# Interface mutations in a minibinder against a Microbacterium oxidase-family protein

## The starting design

The starting design was a 75-residue minibinder directed at a pyridoxamine 5'-phosphate oxidase family protein from Microbacterium.

Target sequence: MSDRDATAADESARVQPQVERLQTDECWRLLQDAPMARIALVDEDGDPEIYPVNIQIHDGTILIRSAEDAKVRMLRAHPRVALMADGGTLRVRWSVIVHAAAEITDDDPALHPPASDGAVSWHPGEKPRLIRLTADSVTGRRFLITAGARP

Starting binder sequence: MSEEELKELIEKAKKALEKHKDEVLEGELIQVKIKVNGKTYNAYVLAEDGKPEVIVLPPYSHIEIDSNGNVEIFR

Structure prediction before any mutation:
């Protein structure tokens, strides 16, 4: 009698819709599988800007290939970003936020060798930039979407 | 998480569903903490369209178990 009650009673409670904090390694796995993220950065007037980016995870950093454009110029002036990815199912959603320092380099053939099909670009305007993000914080959340949680 | 740990987690989640299926109301969550190999996982018993279910949130995935005991693992 009491053993069954103690086991069940010790481990249950009625709760409100729940948000669960993700472990750091879960966050990195989710980022690795995310097809797209969004970066938030600051323009020269201090106004926030948000851009969609495709990301890759490599050696504990986040890589973004980019043309020489407004976001790249802003990052050179202020090399701090927040990056966000989210996803999930209709029932369980997750989000991950990264705060990071950005370094921008030219796409280097030694780091990104020419495609095996022999394609090589020597036009300066066609060479993509590489944005490397080194995270100083990674936080993630996972939460349930219940039928009763309509807006 | 090992396959043995996953199986134990699912078995315990099914027990949580059975224990709470008749007391959970639409729009409620009953949180059940499940211990497997020294780690604690959150399971949430809920009712949707009058059917009790449980959702478990282990690392890297979540697990849904419906009122018939069918298990779906999302990676």
């Amino acid at each position: 009698m009491s053993d069954r009650d103690a086991t069940a009673a010790d481990e249950s409670a009625r709760v409100q819709p729940q948000v669960e904090r993700l472990q750091t390694d879960e966050c990195w796995r989710l980022l690795q599988d995310a097809p797209m993220a969004r970066i938030a950065l600051v323009d020269e007037d201090g106004d926030p800007e948000i851009y969609p980016v495709n990301i890759q995870i490599h050696d504990g950093t986040i890589l973004i290939r980019s043309a020489e454009d407004a976001k790249v110029r802003m990052l050179r002036a202020h090399p701090r970003v927040a990056l966000m990815a989210d996803g999930g199912t209709l029932r369980v959603r997750w989000s991950v936020i990264v705060h990071a320092a950005a370094e921008i380099t030219d796409d280097d053939p030694a780091l990104h060798p020419p495609a095996s099909d022999g394609a090589v670009s020597w036009h300066p305007g066609e060479k993509p930039r590489l944005i490397r993000l080194t995270a100083d914080s990674v936080t993630g959340r996972r939460f349930l979407i219940t039928a009763g949680a309509r807006p | 998480m090992s396959e043995e740990e996953l199986k134990e987690l699912i078995e315990k989640a099914k027990k949580a569903l059975e224990k709470h299926k008749d007391e959970v109301l639409e729009g409620e969550l009953i949180q059940v903490k499940i211990k497997v190999n020294g780690k604690t996982y959150n399971a949430y018993v809920l009712a949707e369209d009058g059917k009790p279910e449980v959702i478990v949130l282990p690392p890297y995935s979540h697990i849904e178990i419906d009122s018939n005991g069918n298990v779906e693992i999302f990676r």

All structures and effects on binding described here, however believable, were predicted and not measured.

The binder lay across the target mainly by way of its strands. The backbones of its L29, Q31 and K33 hydrogen-bonded to those of target V15, A13 and E11, while binder E28 formed a salt bridge with target R14. Binder Y44, I55, L57 and H62 covered a largely nonpolar surface that included the target's V15, V92 and L144. Nearby, binder E48, E53 and E64 paired with target R91, and binder Y60 reached from a loop to a target helix.

Each design was made from the baseline, the best design up to that point, and compared with it. All mutations were in the binder.

## L46F

L46F scored about level with the baseline and was not retained. The leucine, in the second strand, only grazed target R91, whereas phenylalanine packed against it. Aromatic rings can lie well against arginine, but this added contact brought no evident gain.

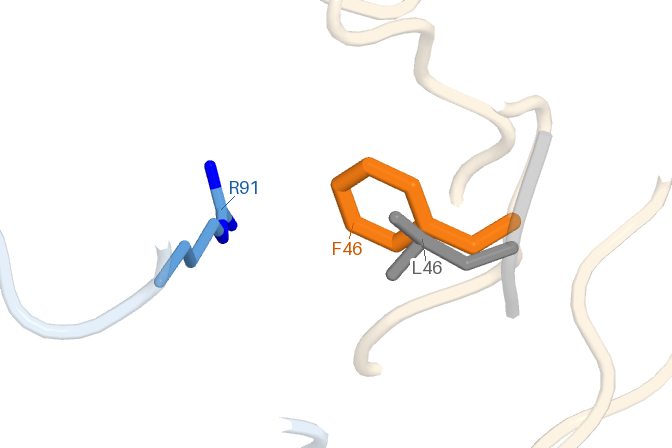
L46F beside target R91, with the old side chain in gray, the new one in orange and target residues in blue. The close-ups each come from a single predicted structure, whose polar contacts are dashed; some don't hold up in repeat predictions, and the text doesn't count them.

## Y60D

Y60D was computed to be unfavorable. The tyrosine had hydrogen-bonded to target D25 and packed against D25, E26 and R29, with further bonds through the backbone. The aspartate design had no reliable placement on the target. It probably lost the ring's packing while bringing a negative charge close to two acidic residues.

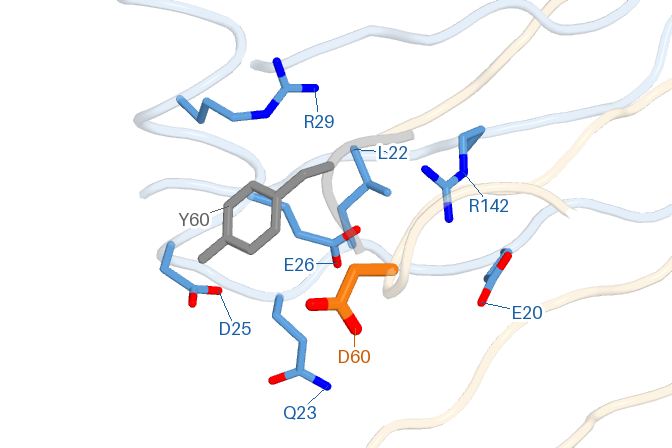
Y60D laid onto the baseline pose, near target D25, E26 and R29.

## L57E

The L57E design scored below the baseline and could not be docked with confidence. Leucine in the third strand had rested on target V92. A carboxylate is costly to bury against valine, which may explain the decline.

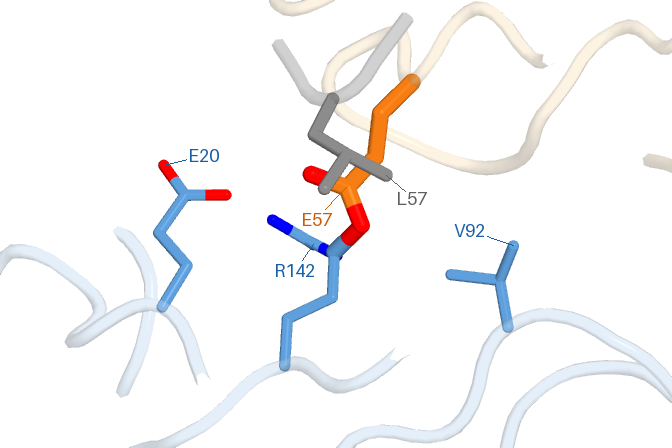
L57E with target E20, V92 and R142.

## L57A

L57A was also computed to be unfavorable, again leaving the pose uncertain. Alanine adds no charge, but its methyl group is probably too short to replace leucine against target V92. Being nonpolar did not appear to be enough at this position.

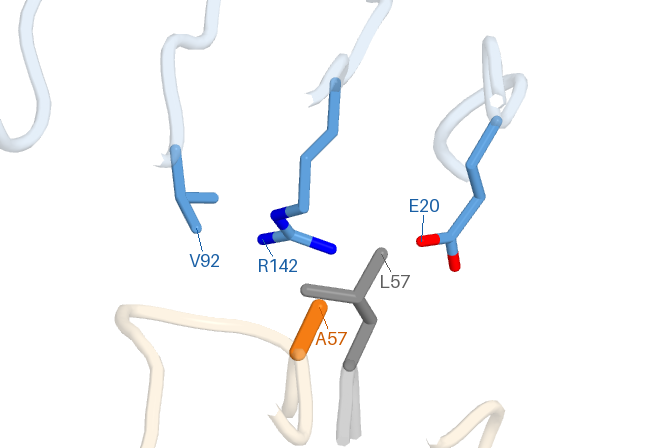
L57A with target E20, V92 and R142.

## Q31I

With Q31I, the design scored below the baseline. Glutamine in the first strand had packed on target V15 and shared a backbone hydrogen bond with A13; the mutant gave no dependable pose. Isoleucine could in principle do both, so the contacts do not explain the result.

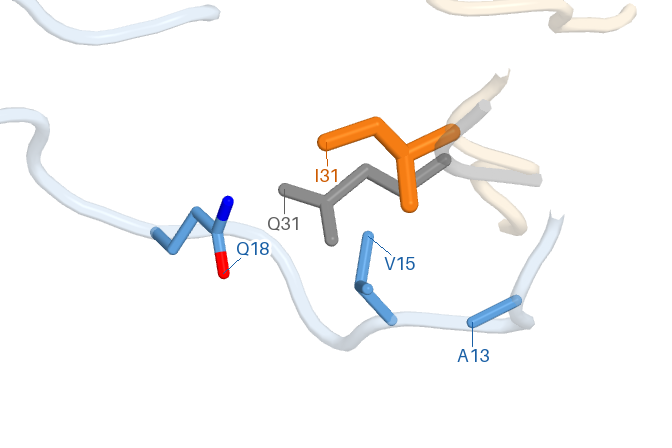
Q31I beside target A13, V15 and Q18.

## Y60E

Y60E was computed to be unfavorable, and no convincing complex emerged. Glutamate reaches farther than aspartate, but it likewise offers a negative charge to target D25 and E26 and lacks tyrosine's flat packing surface. Any attraction to target R29 was apparently insufficient.

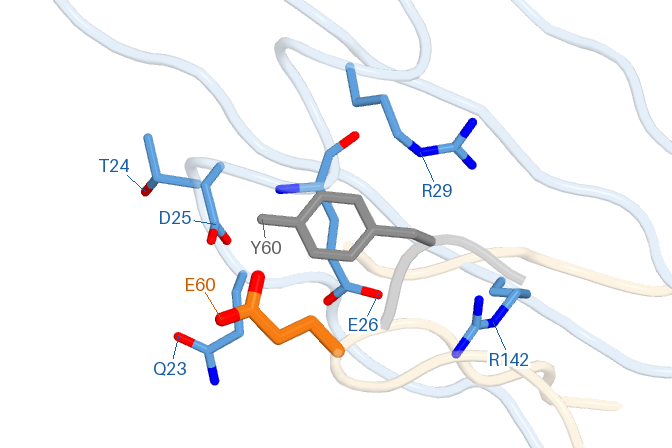
Y60E superimposed on the baseline pose, near target D25, E26 and R29.

## Y60H

Y60H scored below the baseline too, with no reliable pose. Histidine is aromatic and usually neutral, so charge repulsion could not account for all three losses at this position. The shared cause was more likely the removal of tyrosine's combined reach, packing and hydrogen bond to target D25.

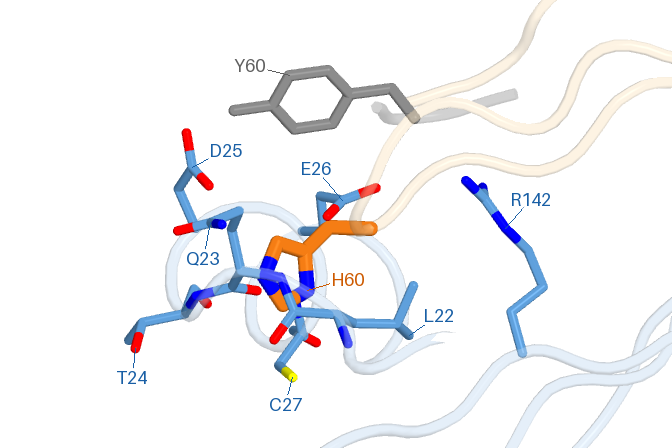
Y60H laid onto the baseline pose, near target D25, E26 and R142.

## L29F

L29F was computed to be roughly neutral and was set aside. Phenylalanine kept this loop residue's backbone bond to target V15 and its packing on V15, P17, L144 and T146. It also reached target Q16, while binder Y44 gained contact with target E20. The site seemed to accommodate a larger hydrophobic group without rewarding it.

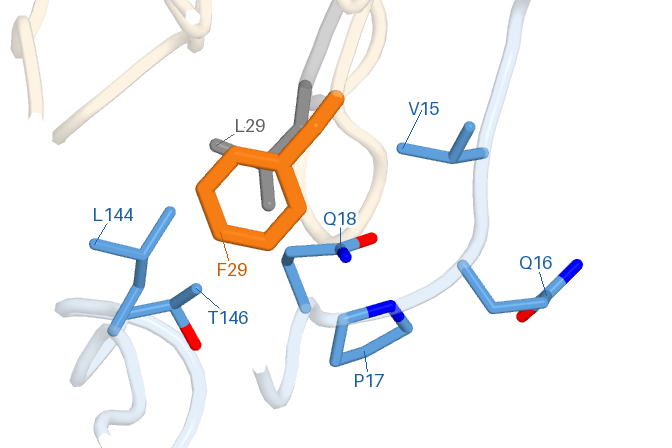
L29F among target V15, Q16, P17, L144 and T146.

## E28Q, Y60H, H62Q and E64Y

Together, E28Q, Y60H, H62Q and E64Y scored below the baseline, and the binder's position became uncertain. The mutations removed the charges that binder E28 and E64 had paired with target R14 and R91, along with the H62 ring that lay on target T89 and V92. Since Y60H had been unfavorable alone, little could be concluded about the other three.

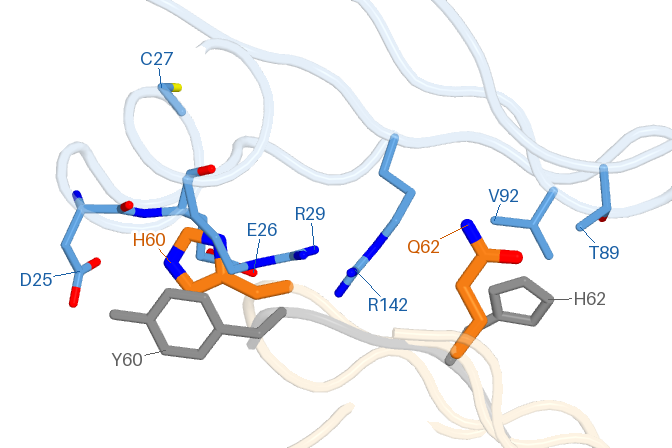
Y60H and H62Q overlaid on the baseline pose, with target D25, E26, R29, T89 and V92.

## H62W

H62W was computed to be strongly favorable and became the new baseline. Histidine in the fourth strand had packed on target T89 and V92. Tryptophan kept both contacts and extended to G88 and W94, and binder E64 gained a hydrogen bond to target T89. The broad indole ring probably covered nonpolar surface that histidine left exposed, helped by the absence of a side chain on target G88.

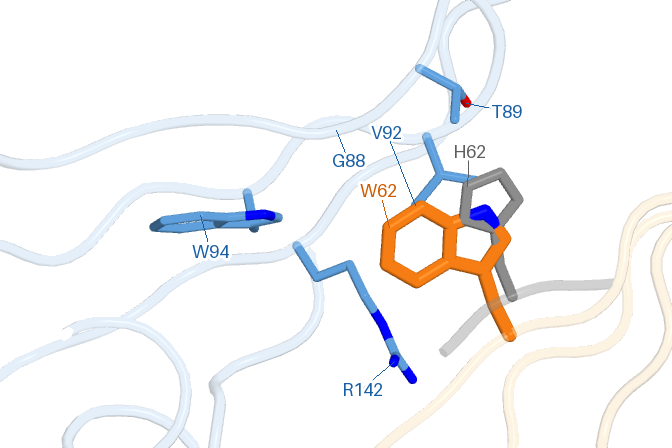
H62W with target G88, T89, V92 and W94.

## L29I, Q31K, A47N and P59V

The design combining L29I, Q31K, A47N and P59V scored far below the tryptophan-bearing baseline and lacked a trustworthy pose. Binder L29 and Q31 had both bonded to the target backbone and packed on V15, while A47 and P59 had only brushed target A147 and E26. Disturbed backbone pairing or a looser loop without proline were possible causes, but no single mutation could be blamed.

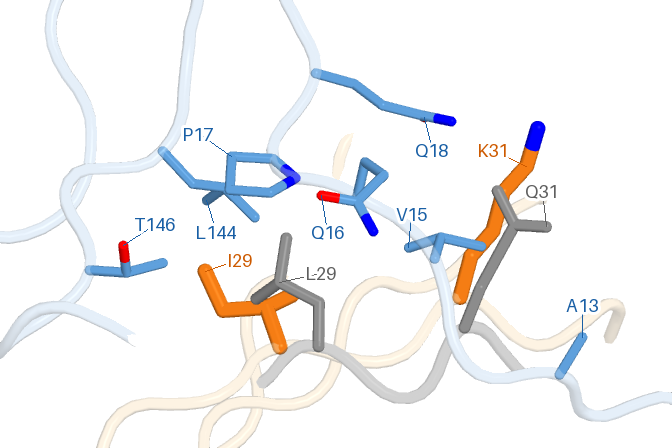
L29I and Q31K laid onto the baseline pose, near target A13, V15, P17 and L144.

## L57M

L57M was computed to be unfavorable. In this baseline, leucine packed on target V92, R142 and L144. Methionine preserved the latter two contacts and a backbone hydrogen bond to R142, but lost V92. Taken with the alanine and glutamate designs, this suggested that leucine's particular shape against V92 mattered.

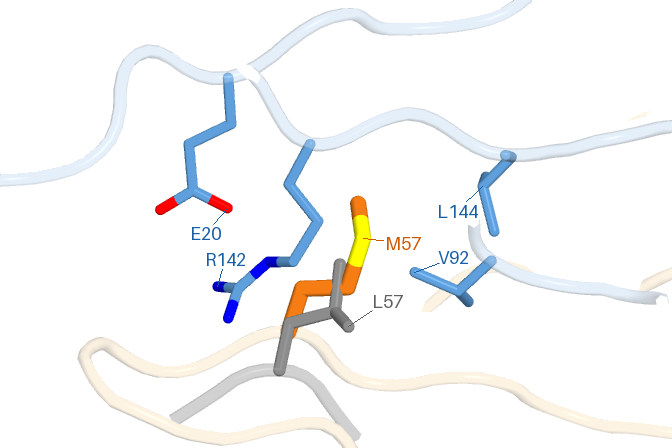
L57M among target V92, R142 and L144.

## L29I, L46F, E48A and P58A

The combination of L29I, L46F, E48A and P58A scored far above the baseline, and all four mutations were carried forward. Binder I29 kept its backbone bond to target V15 and packed on V15, P17 and T146, but no longer on L144. F46 lay against target R91 and T146, where leucine had made no steady contact. A48 gave up glutamate's packing on R91 while staying against A147, and A58 preserved the backbone bond to target R142.

Elsewhere, binder D49 came to rest on target A149, and binder E53 gained packing and a salt bridge with target R150. Shortening residue 48 may have made room for the phenylalanine and let the target's C-terminal loop settle closer. This remained an inference, as the mutations came together and L46F alone had been neutral in the starting design.

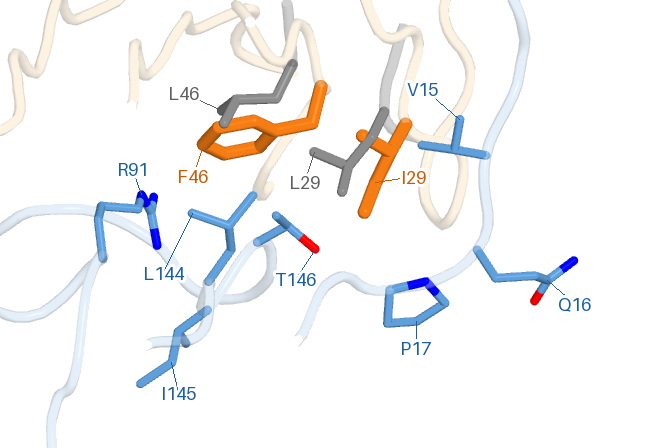
L29I and L46F with target V15, P17, R91, L144 and T146.

## I30G, Q31L, P59K and W62Y

As a set, I30G, Q31L, P59K and W62Y were computed to be strongly unfavorable, yielding no credible pose. Glycine removed the side chain that had packed on target R14 and may have loosened the first strand. The design also replaced the glutamine on target V15, the proline near target E26 and the tryptophan spanning target G88, T89, V92 and W94. These effects could not be separated here.

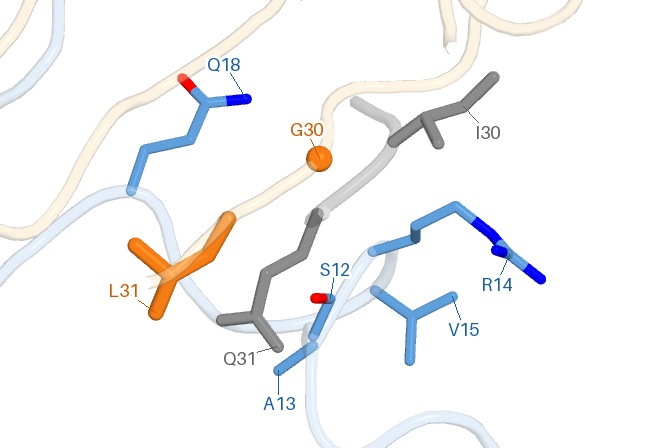
I30G and Q31L beside target A13, R14 and V15.

## W62Y

On its own, W62Y scored far below the baseline, with no reliable placement, so it could have sufficed for the preceding loss. Tyrosine's single ring and polar tip probably matched the surface from target G88 to W94 less well than the indole did. Size was unlikely to be the whole explanation, since the smaller histidine had supported a pose in earlier designs.

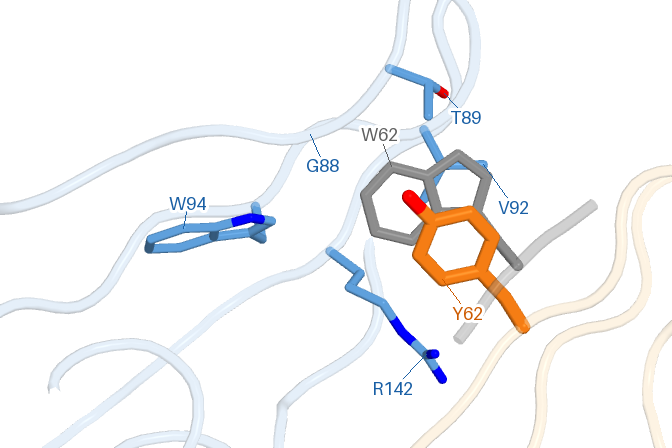
W62Y with target G88, T89, V92 and W94.

## K19N, A48M, E53Y and L57I

Combining K19N, A48M, E53Y and L57I was computed to be highly unfavorable and left the complex poorly defined. Binder K19, in the helix, had no steady target contact. E53Y removed the charge paired with target R91 and R150, A48M added bulk beside target A147, and L57I reshaped the side chain on target V92, R142 and L144. Any of these three could plausibly have contributed.

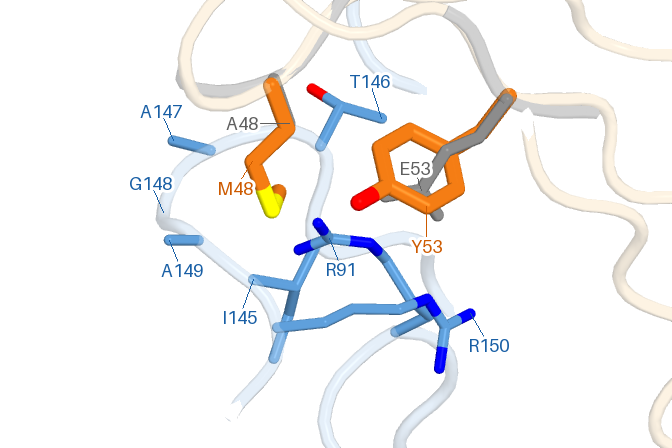
A48M and E53Y superimposed on the baseline pose, near target R91, A147 and R150.

## I29L

The reversion I29L scored about the same as the baseline, which therefore kept its isoleucine. Leucine retained the backbone bond and packing with target V15, and exchanged contacts with P17 and T146 for one with L144. L29I was thus probably not the source of the earlier four-mutation gain.

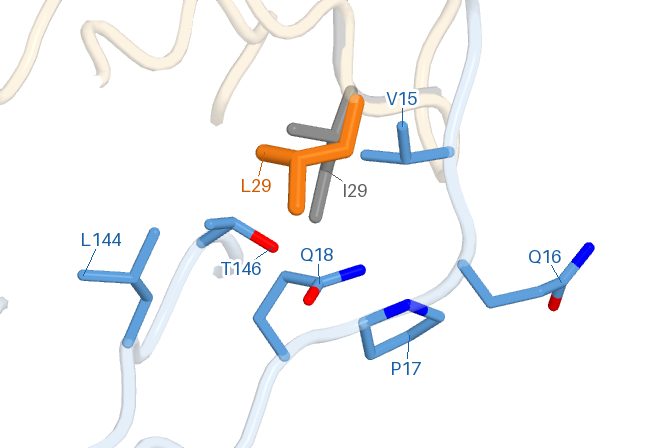
I29L among target V15, P17, L144 and T146.

## The resulting design

The best design overall carried L29I, L46F, E48A, P58A and H62W. It scored far above the starting design, and its interface was predicted with confidence.

Final binder sequence: MSEEELKELIEKAKKALEKHKDEVLEGEIIQVKIKVNGKTYNAYVFAADGKPEVIVLAPYSWIEIDSNGNVEIFR

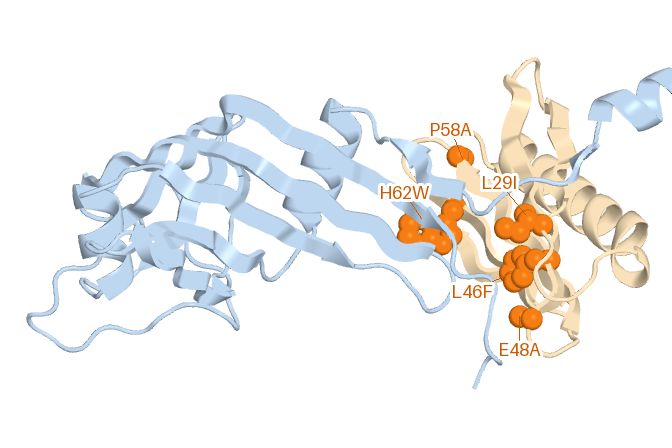
The final complex, with the target in pale blue, the binder in pale orange and side chains that differ from the start as orange spheres.

## What the predictions favor against this target

The predictions favored closely fitted nonpolar side chains around target V92. Tryptophan at binder position 62, reaching target G88 and W94, gave the only gain traceable to one mutation, and tyrosine was a poor substitute. Position 57 preferred leucine to alanine, glutamate or methionine. Against the target helix bearing D25, E26 and R29, position 60 preferred tyrosine to either acidic residue or histidine.

The modelled interface also included backbone pairing of binder residues 29, 31 and 33 with target V15, A13 and E11. Position 29 accepted leucine, isoleucine or phenylalanine, whereas every design that replaced Q31 scored lower, although only isoleucine was tried there alone. Phenylalanine at 46 with alanine at 48 and 58 was favored as part of a group.

In the final model, acidic binder residues met the target's arginines: E23 and E28 at R14, E53 at R91 and R150, and E64 at R150. None was tested individually, so retaining them is a tentative preference. The clearer predicted liabilities were acidic side chains facing target V92 or D25, and replacements for L57, Y60 or W62 that kept the general chemistry but changed the shape.